The starting design is a helical minibinder of 91 residues, set against an EthD domain-containing protein from Verruconis gallopava.

Target sequence: MTVTVTVLYPPGKFDLDYYLNKHIPLVAKVWGPKGMKDWRVVKNGPGPDGADAPYQIACVITFDSAESLQAALTDPGSKEVFEDPKNYTDEVSRKAIFLAGETVASG

Starting design: SEKEKLLKEIENELVFYLMVALFLAVLPQIRNSENFPEILKKFADSMKEETGIELPEELLEALKNGDEKKAKEILEKIQDKIEEKIEEVEQ

This is the structural model for those sequences.
Amino acid sequence: MTVTVTVLYPPGKFDLDYYLNKHIPLVAKVWGPKGMKDWRVVKNGPGPDGADAPYQIACVITFDSAESLQAALTDPGSKEVFEDPKNYTDEVSRKAIFLAGETVASG
Amino acid sequence: SEKEKLLKEIENELVFYLMVALFLAVLPQIRNSENFPEILKKFADSMKEETGIELPEELLEALKNGDEKKAKEILEKIQDKIEEKIEEVEQ
């Protein structure tokens, strides 16, 4: 059964170029061998009322299993992944929300 | 500087929160493993290595017992404290 990690970043300074060209490749390098299947990054625009999205960037990562995610959490290389956000976010963006879930359907 | 030290503490606490939240999400699938004590020990060691933060005794006991409700309550309190620190830095 696949599991998901969803990361939601609030409004604030966010270096999307670094995120896509440095952070995501780092994550794929470290967690790809540990059962990470795929990722998706979404940049959210203003809502119908013109207001900023409550979360400007979302990333959804899937793992093959709970065991794969557990192994990724304890991989020594994960230290670099967890320390990298300082390179693309500021203080406000570090109020990111992390959700662990299960993919129940996809198209 | 004092601000740099506080920001580093916040970063470590956010990583701590992330690791516990993700471990708790997979706990139902791994708690009945024959090597669960080793898995939990490795997780706790990785937590200290990565963040410098030891699992609070109350949280560790909840994880050992598979008490998800208690662990979630503890994690929520930790998140609240992190939010308070972030608000202090933003002032």
């Amino acid at each position: 059964m696949t599991v998901t990690v969803t990361v939601l970043y609030p409004p604030g300074k966010f270096d999307l170029d670094y995120y896509l060209n440095k952070h995501i490749p780092l994550v794929a390098k470290v967690w790809g061998p540990k059962g990470m299947k795929d990722w998706r990054v979404v940049k959210n625009g203003p809502g119908p009322d013109g207001a900023d999205a409550p979360y400007q960037i979302a990333c959804v990562i899937t793992f093959d299993s709970a065991e794969s995610l557990q192994a990724a959490l304890t991989d020594p290389g994960s230290k670099e992944v967890f320390e990298d956000p300082k390179n693309y976010t500021d203080e406000v963006s570090r109020k990111a929300i992390f959700l662990a879930g299960e993919t129940v359907a996809s198209g | 500087s004092e601000k740099e030290k506080l920001l580093k503490e916040i970063e470590n606490e956010l990583v701590f929160y992330l690791m516990v939240a993700l471990f708790l999400a997979v706990l139902p699938q791994i708690r009945n493993s024959e090597n669960f004590p080793e898995i939990l020990k490795k997780f706790a060691d990785s937590m200290k290595e990565e963040t410098g933060i030891e699992l609070p005794e109350e949280l560790l006991e909840a994880l050992k017992n598979g008490d998800e409700k208690k662990a979630k309550e503890i994690l929520e309190k930790i998140q609240d404290k992190i939010e308070e620190k972030i608000e202090e830095v933003e002032q």

The binder's first helix lies across a largely hydrophobic surface of the target. Binder Val15, Leu18 and Met19 gather around target Phe82, binder Leu22 meets target Val5 and Leu73, and binder Ala25 rests on target Ala100. The second helix runs alongside, against target Gln70 and Thr74. All structures here are models, and every effect on binding is computed from them rather than measured.

The first trial makes the change E50Q in the binder's second helix, and predicted binding is improved. The glutamate only grazed target Lys79 and Phe82. The glutamine packs against both and hydrogen-bonds to the backbone of target Leu73 and Lys79. An amide can donate hydrogen bonds to backbone carbonyls, as a carboxylate cannot, which may explain the gain. This variant becomes the working design.

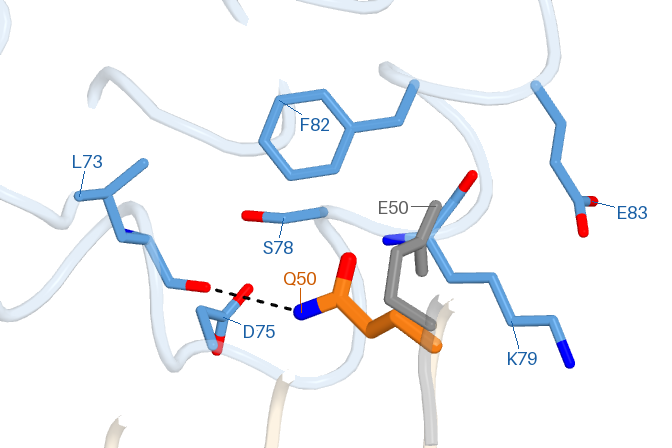
E50Q, with the old side chain in gray, the new one in orange and target residues, including Leu73, Lys79 and Phe82, in blue. These views use one predicted model apiece and draw its polar contacts as dashes; only those that persist from model to model count as bonds in the text.

With F23W, in the first helix, predicted binding is essentially unchanged. Tryptophan settles against target Leu73, which phenylalanine only brushed, while binder Gln50 gains a backbone hydrogen bond to target Lys79 but leaves target Phe82. The larger ring brings no net benefit and is not kept.

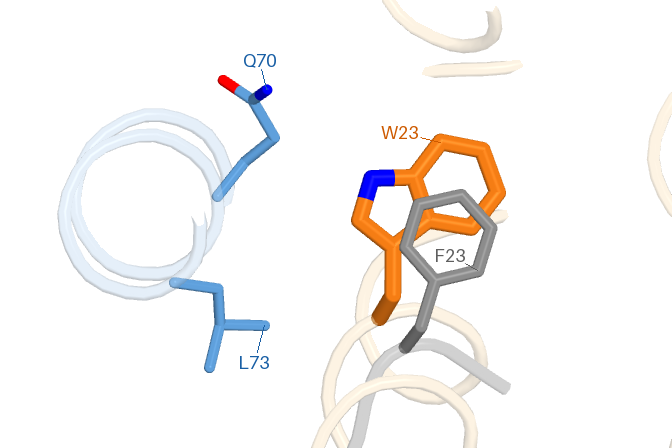
F23W beside target Gln70 and Leu73.

The next trial, I86F in the fourth helix, leaves predicted binding about where it was. Isoleucine lay against target Val92, whereas phenylalanine finds no lasting partner. That contact appears dispensable, and the working design stays as it is.

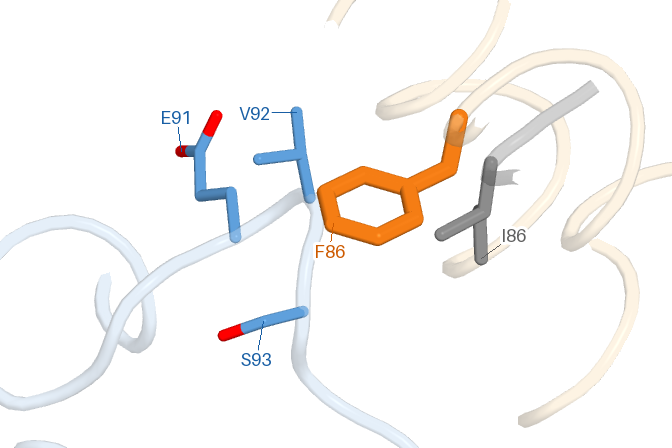
I86F near target Glu91, Val92 and Ser93.

L14E and S46R are made together, and predicted binding is improved. In the first helix, Glu14 replaces a marginal leucine contact with a hydrogen bond to target Ser93 and a salt bridge to target Arg94. In the second, Arg46 keeps the serine's contact with target Thr74 and extends to Pro76. The binder also shifts, gaining packing at target Glu83, Phe82 and Phe98 while losing it at Val5, Ala66 and Ala100. Neither change can be credited alone, and both are carried forward.

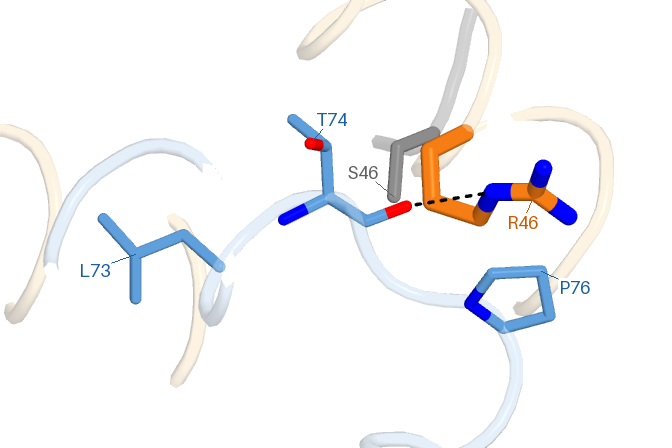
S46R with target Leu73, Thr74 and Pro76.

Predicted binding is effectively unchanged by E54S. This loop position has no consistent contact with the target as either glutamate or serine, so its charge probably matters little. The change is set aside.

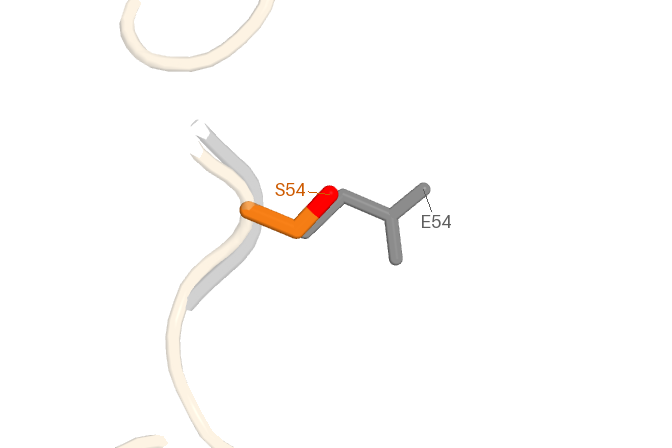
E54S, with no target residue near enough to be drawn.

When E14T is tried, predicted binding is reduced. The short, neutral threonine loses the bonds to target Ser93 and Arg94 and only skims the arginine. The binder shifts again, reversing the packing exchanges that accompanied L14E and S46R. This suggests that position 14 helps set how the first helix lies, and Glu14 is retained.

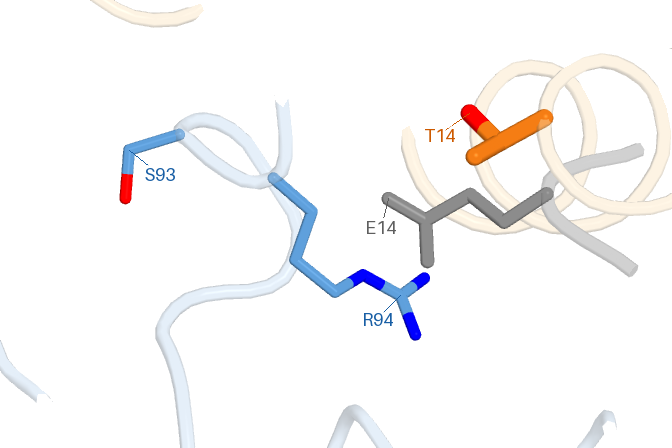
E14T next to target Ser93 and Arg94.

Pairing F43G with E83W gives reduced predicted binding. In the second helix, glycine gives up nearly all of the phenylalanine's contact with target Thr74, and its flexibility may also loosen the helix. In the fourth, tryptophan lies against target Glu91 and Arg94 but cannot replace the salt bridge that binder Glu83 made with that arginine. Either loss could be responsible, and both changes are discarded.

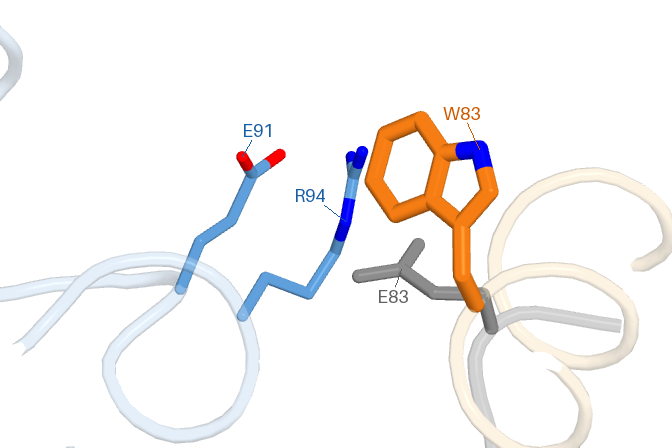
E83W with target Glu91 and Arg94.

The following trial combines L18D and Q29L in the first helix, and predicted binding is greatly improved. Gln29 made only glancing contacts, whereas Leu29 packs against target Val3, Ala100 and Gly101, a nonpolar strand surface that plausibly suits leucine better. Asp18 stays against target Phe98 but loses the leucine's contact with Phe82, and binder Leu22 regains target Val5. The new packing is the easier explanation, although the two changes are not tested apart. Both enter the working design.

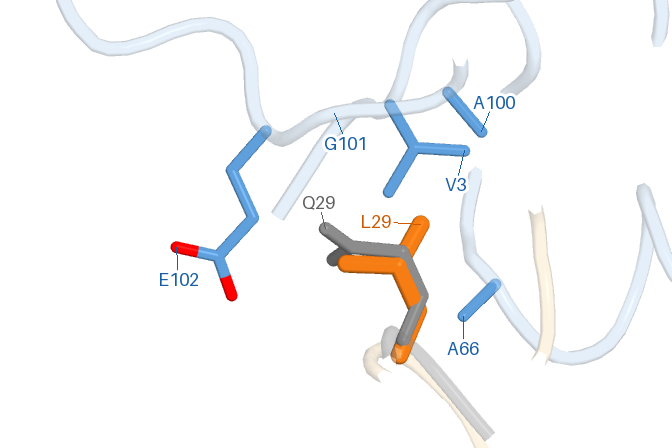
Q29L among target Val3, Ala66, Ala100, Gly101 and Glu102.

After I39H and Q79D, predicted binding is much the same. Histidine preserves the second helix's packing on target Gln70 and adds a hydrogen bond to it, while aspartate in the fourth helix loses a faint contact with target Lys95. A bond to an exposed glutamine competes with water and may be worth little. Neither change is adopted.

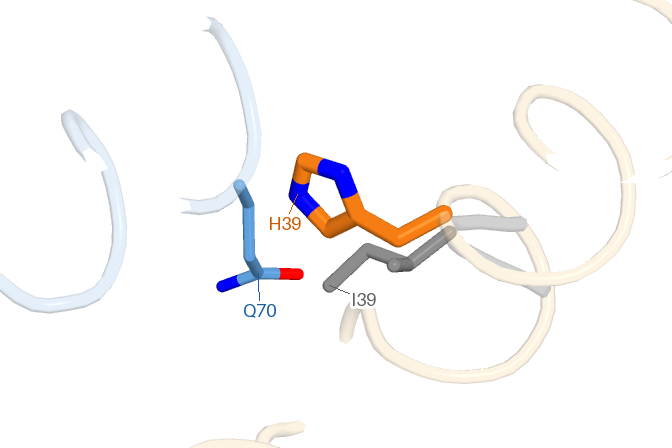
I39H beside target Gln70.

D18N with L22K, both in the first helix, leaves predicted binding sharply reduced. Leu22 sat among target Val5, Leu73, Phe82 and Phe98. Lysine keeps the last three contacts but brings a charge into this hydrophobic patch, which is likely to be costly. Asn18 moves from target Phe98 to Arg94 and hydrogen-bonds to Ser93. The binder shifts as well, its Glu11 and Val15 losing their hold on target Lys86, Phe82 and Glu83. The pair is rejected.

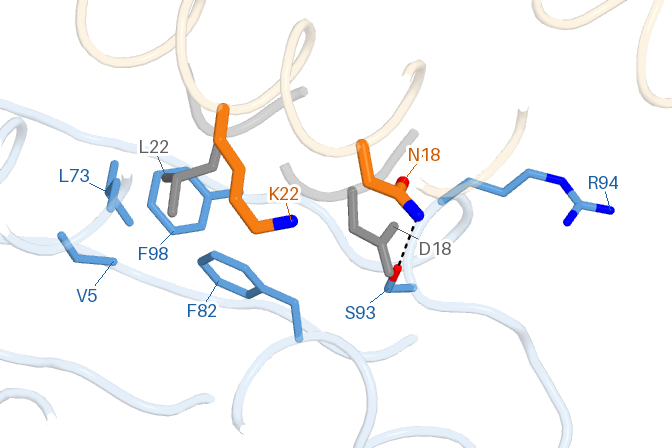
L22K and D18N with target Val5, Leu73, Phe82, Ser93, Arg94 and Phe98.

A25I and F43A come next, and predicted binding is strongly reduced. Ala25 fitted against target Phe98 and Leu99, whereas the bulkier isoleucine meets Phe98 and Ala100. Alanine at 43 keeps only a trace of the phenylalanine's contact with target Thr74. The binder moves, and its Glu11 and Val15 again lose their partners. Crowding at one position and lost packing at the other may both contribute, and neither change is kept.

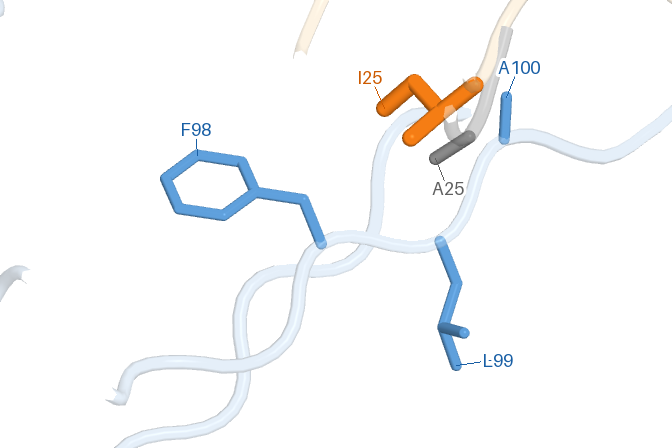
A25I against target Phe98, Leu99 and Ala100.

With A25V alone, predicted binding is reduced. Valine keeps the alanine's contacts and adds target Ala100, so the contacts themselves do not explain the loss. Valine and isoleucine both branch close to the backbone, which may be awkward where the helix presses against the target's strand. Ala25 remains.

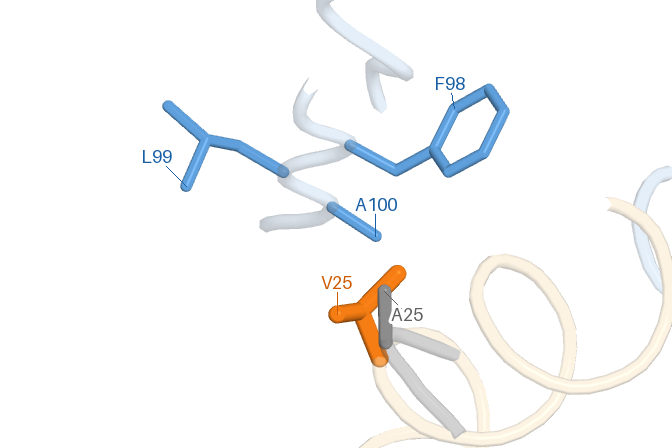
A25V against target Phe98, Leu99 and Ala100.

E14L together with I39F leaves predicted binding practically unchanged. Leu14 rests on target Glu91, removing both the salt bridge to Arg94 and a close approach of two negative charges. Phe39 spreads from target Gln70 onto Leu73 and Thr74, while binder Phe43 loses Thr74. Gains and losses may cancel, or glutamate may simply not be essential at 14. The working design is left as it was.

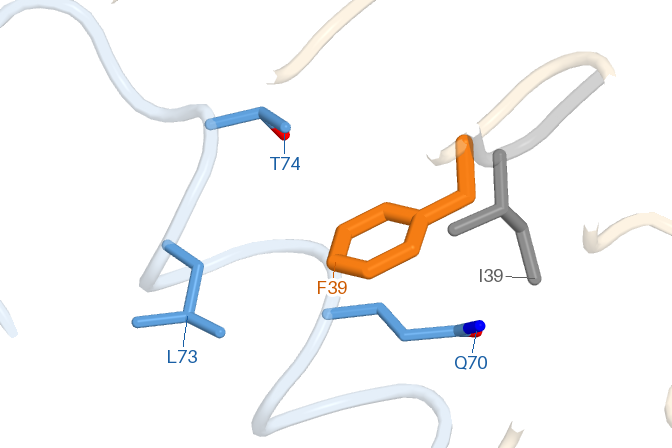
I39F with target Gln70, Leu73 and Thr74.

Predicted binding is improved by V26M, in the first helix. Valine reached only target Leu69, whereas the longer, flexible methionine also lies along Gln70 and Leu73. Binder Met19 and Phe43 close in on target Leu73 too. This fuller packing seems to outweigh the loss of binder Glu14's salt bridge and of binder Leu22's contact with target Phe82. Met26 joins the working design.

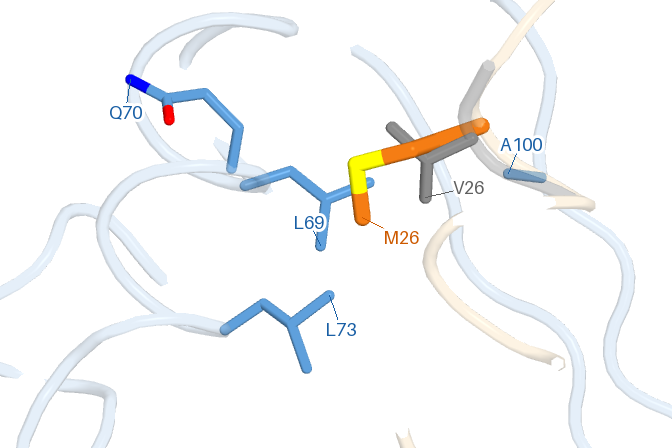
V26M with target Leu69, Gln70, Leu73 and Ala100.

For L7E and R46S, predicted binding is about the same. Position 7 makes no lasting target contact with either side chain. Serine at 46, like arginine, packs on target Thr74 and hydrogen-bonds to its backbone, so the long, charged side chain appears unnecessary. Neither change is taken up.

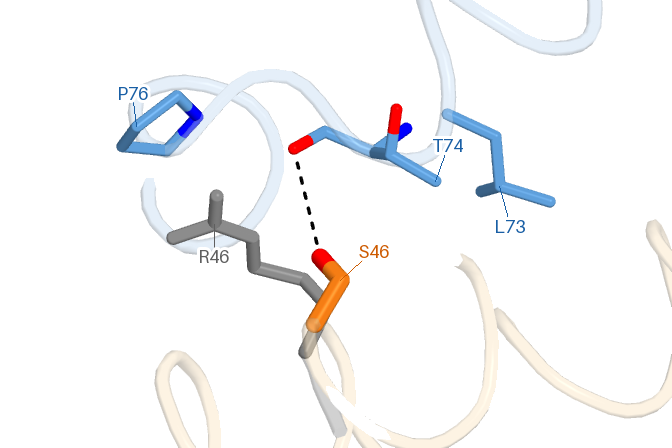
R46S with target Leu73, Thr74 and Pro76.

When L22W and E83R are introduced, predicted binding is severely reduced. Tryptophan keeps the leucine's partners and adds target Trp31, Leu69 and Phe82, but it may be too large to sit there comfortably. Arginine at binder position 83 turns a salt bridge with target Lys95 into a meeting of like charges. The blame cannot be divided between them, and both are dropped.

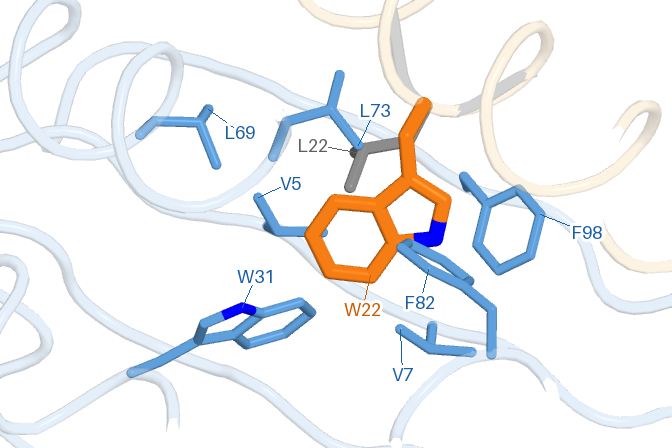
L22W among target Val5, Val7, Trp31, Leu69, Leu73, Phe82 and Phe98.

The best design overall carries L14E, L18D, V26M, Q29L, S46R and E50Q. Its interface is modelled with confidence, and its predicted binding is greatly improved over the start.

Final design: SEKEKLLKEIENEEVFYDMVALFLAMLPLIRNSENFPEILKKFADRMKEQTGIELPEELLEALKNGDEKKAKEILEKIQDKIEEKIEEVEQ

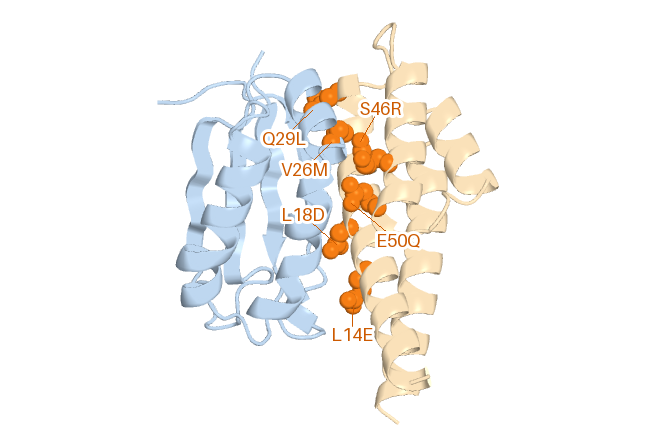
The final complex, with the target in pale blue, the binder in pale orange and the side chains that differ from the start as orange spheres.

The predictions favor a first helix whose nonpolar side chains match the space this target offers. Binder Val15 and Met19 cover target Phe82, and a medium-sized leucine at 22 sits among target Val5, Leu73 and Phe98. Position 25 does best as alanine, position 26 as a long, flexible methionine reaching target Leu73, and position 29 as leucine over target Val3 and Ala100. Aspartate is accommodated at 18, though its own contribution is unknown.

Beside this core, the models favor an amide at binder position 50 that bonds to the target's backbone, a large hydrophobic residue at 43 against target Leu73 and Thr74, and an acid at 83 facing target Arg94 or Lys95. Glutamate does better than threonine at 14, although its salt bridge is dispensable, and positions 7, 23, 39, 46, 54, 79 and 86 tolerate the alternatives tried. The predictions argue against branched side chains at 25. Less directly, since the evidence comes from paired changes, they also argue against charge or great bulk at 22, a tiny residue at 43 and loss of the acid at 83.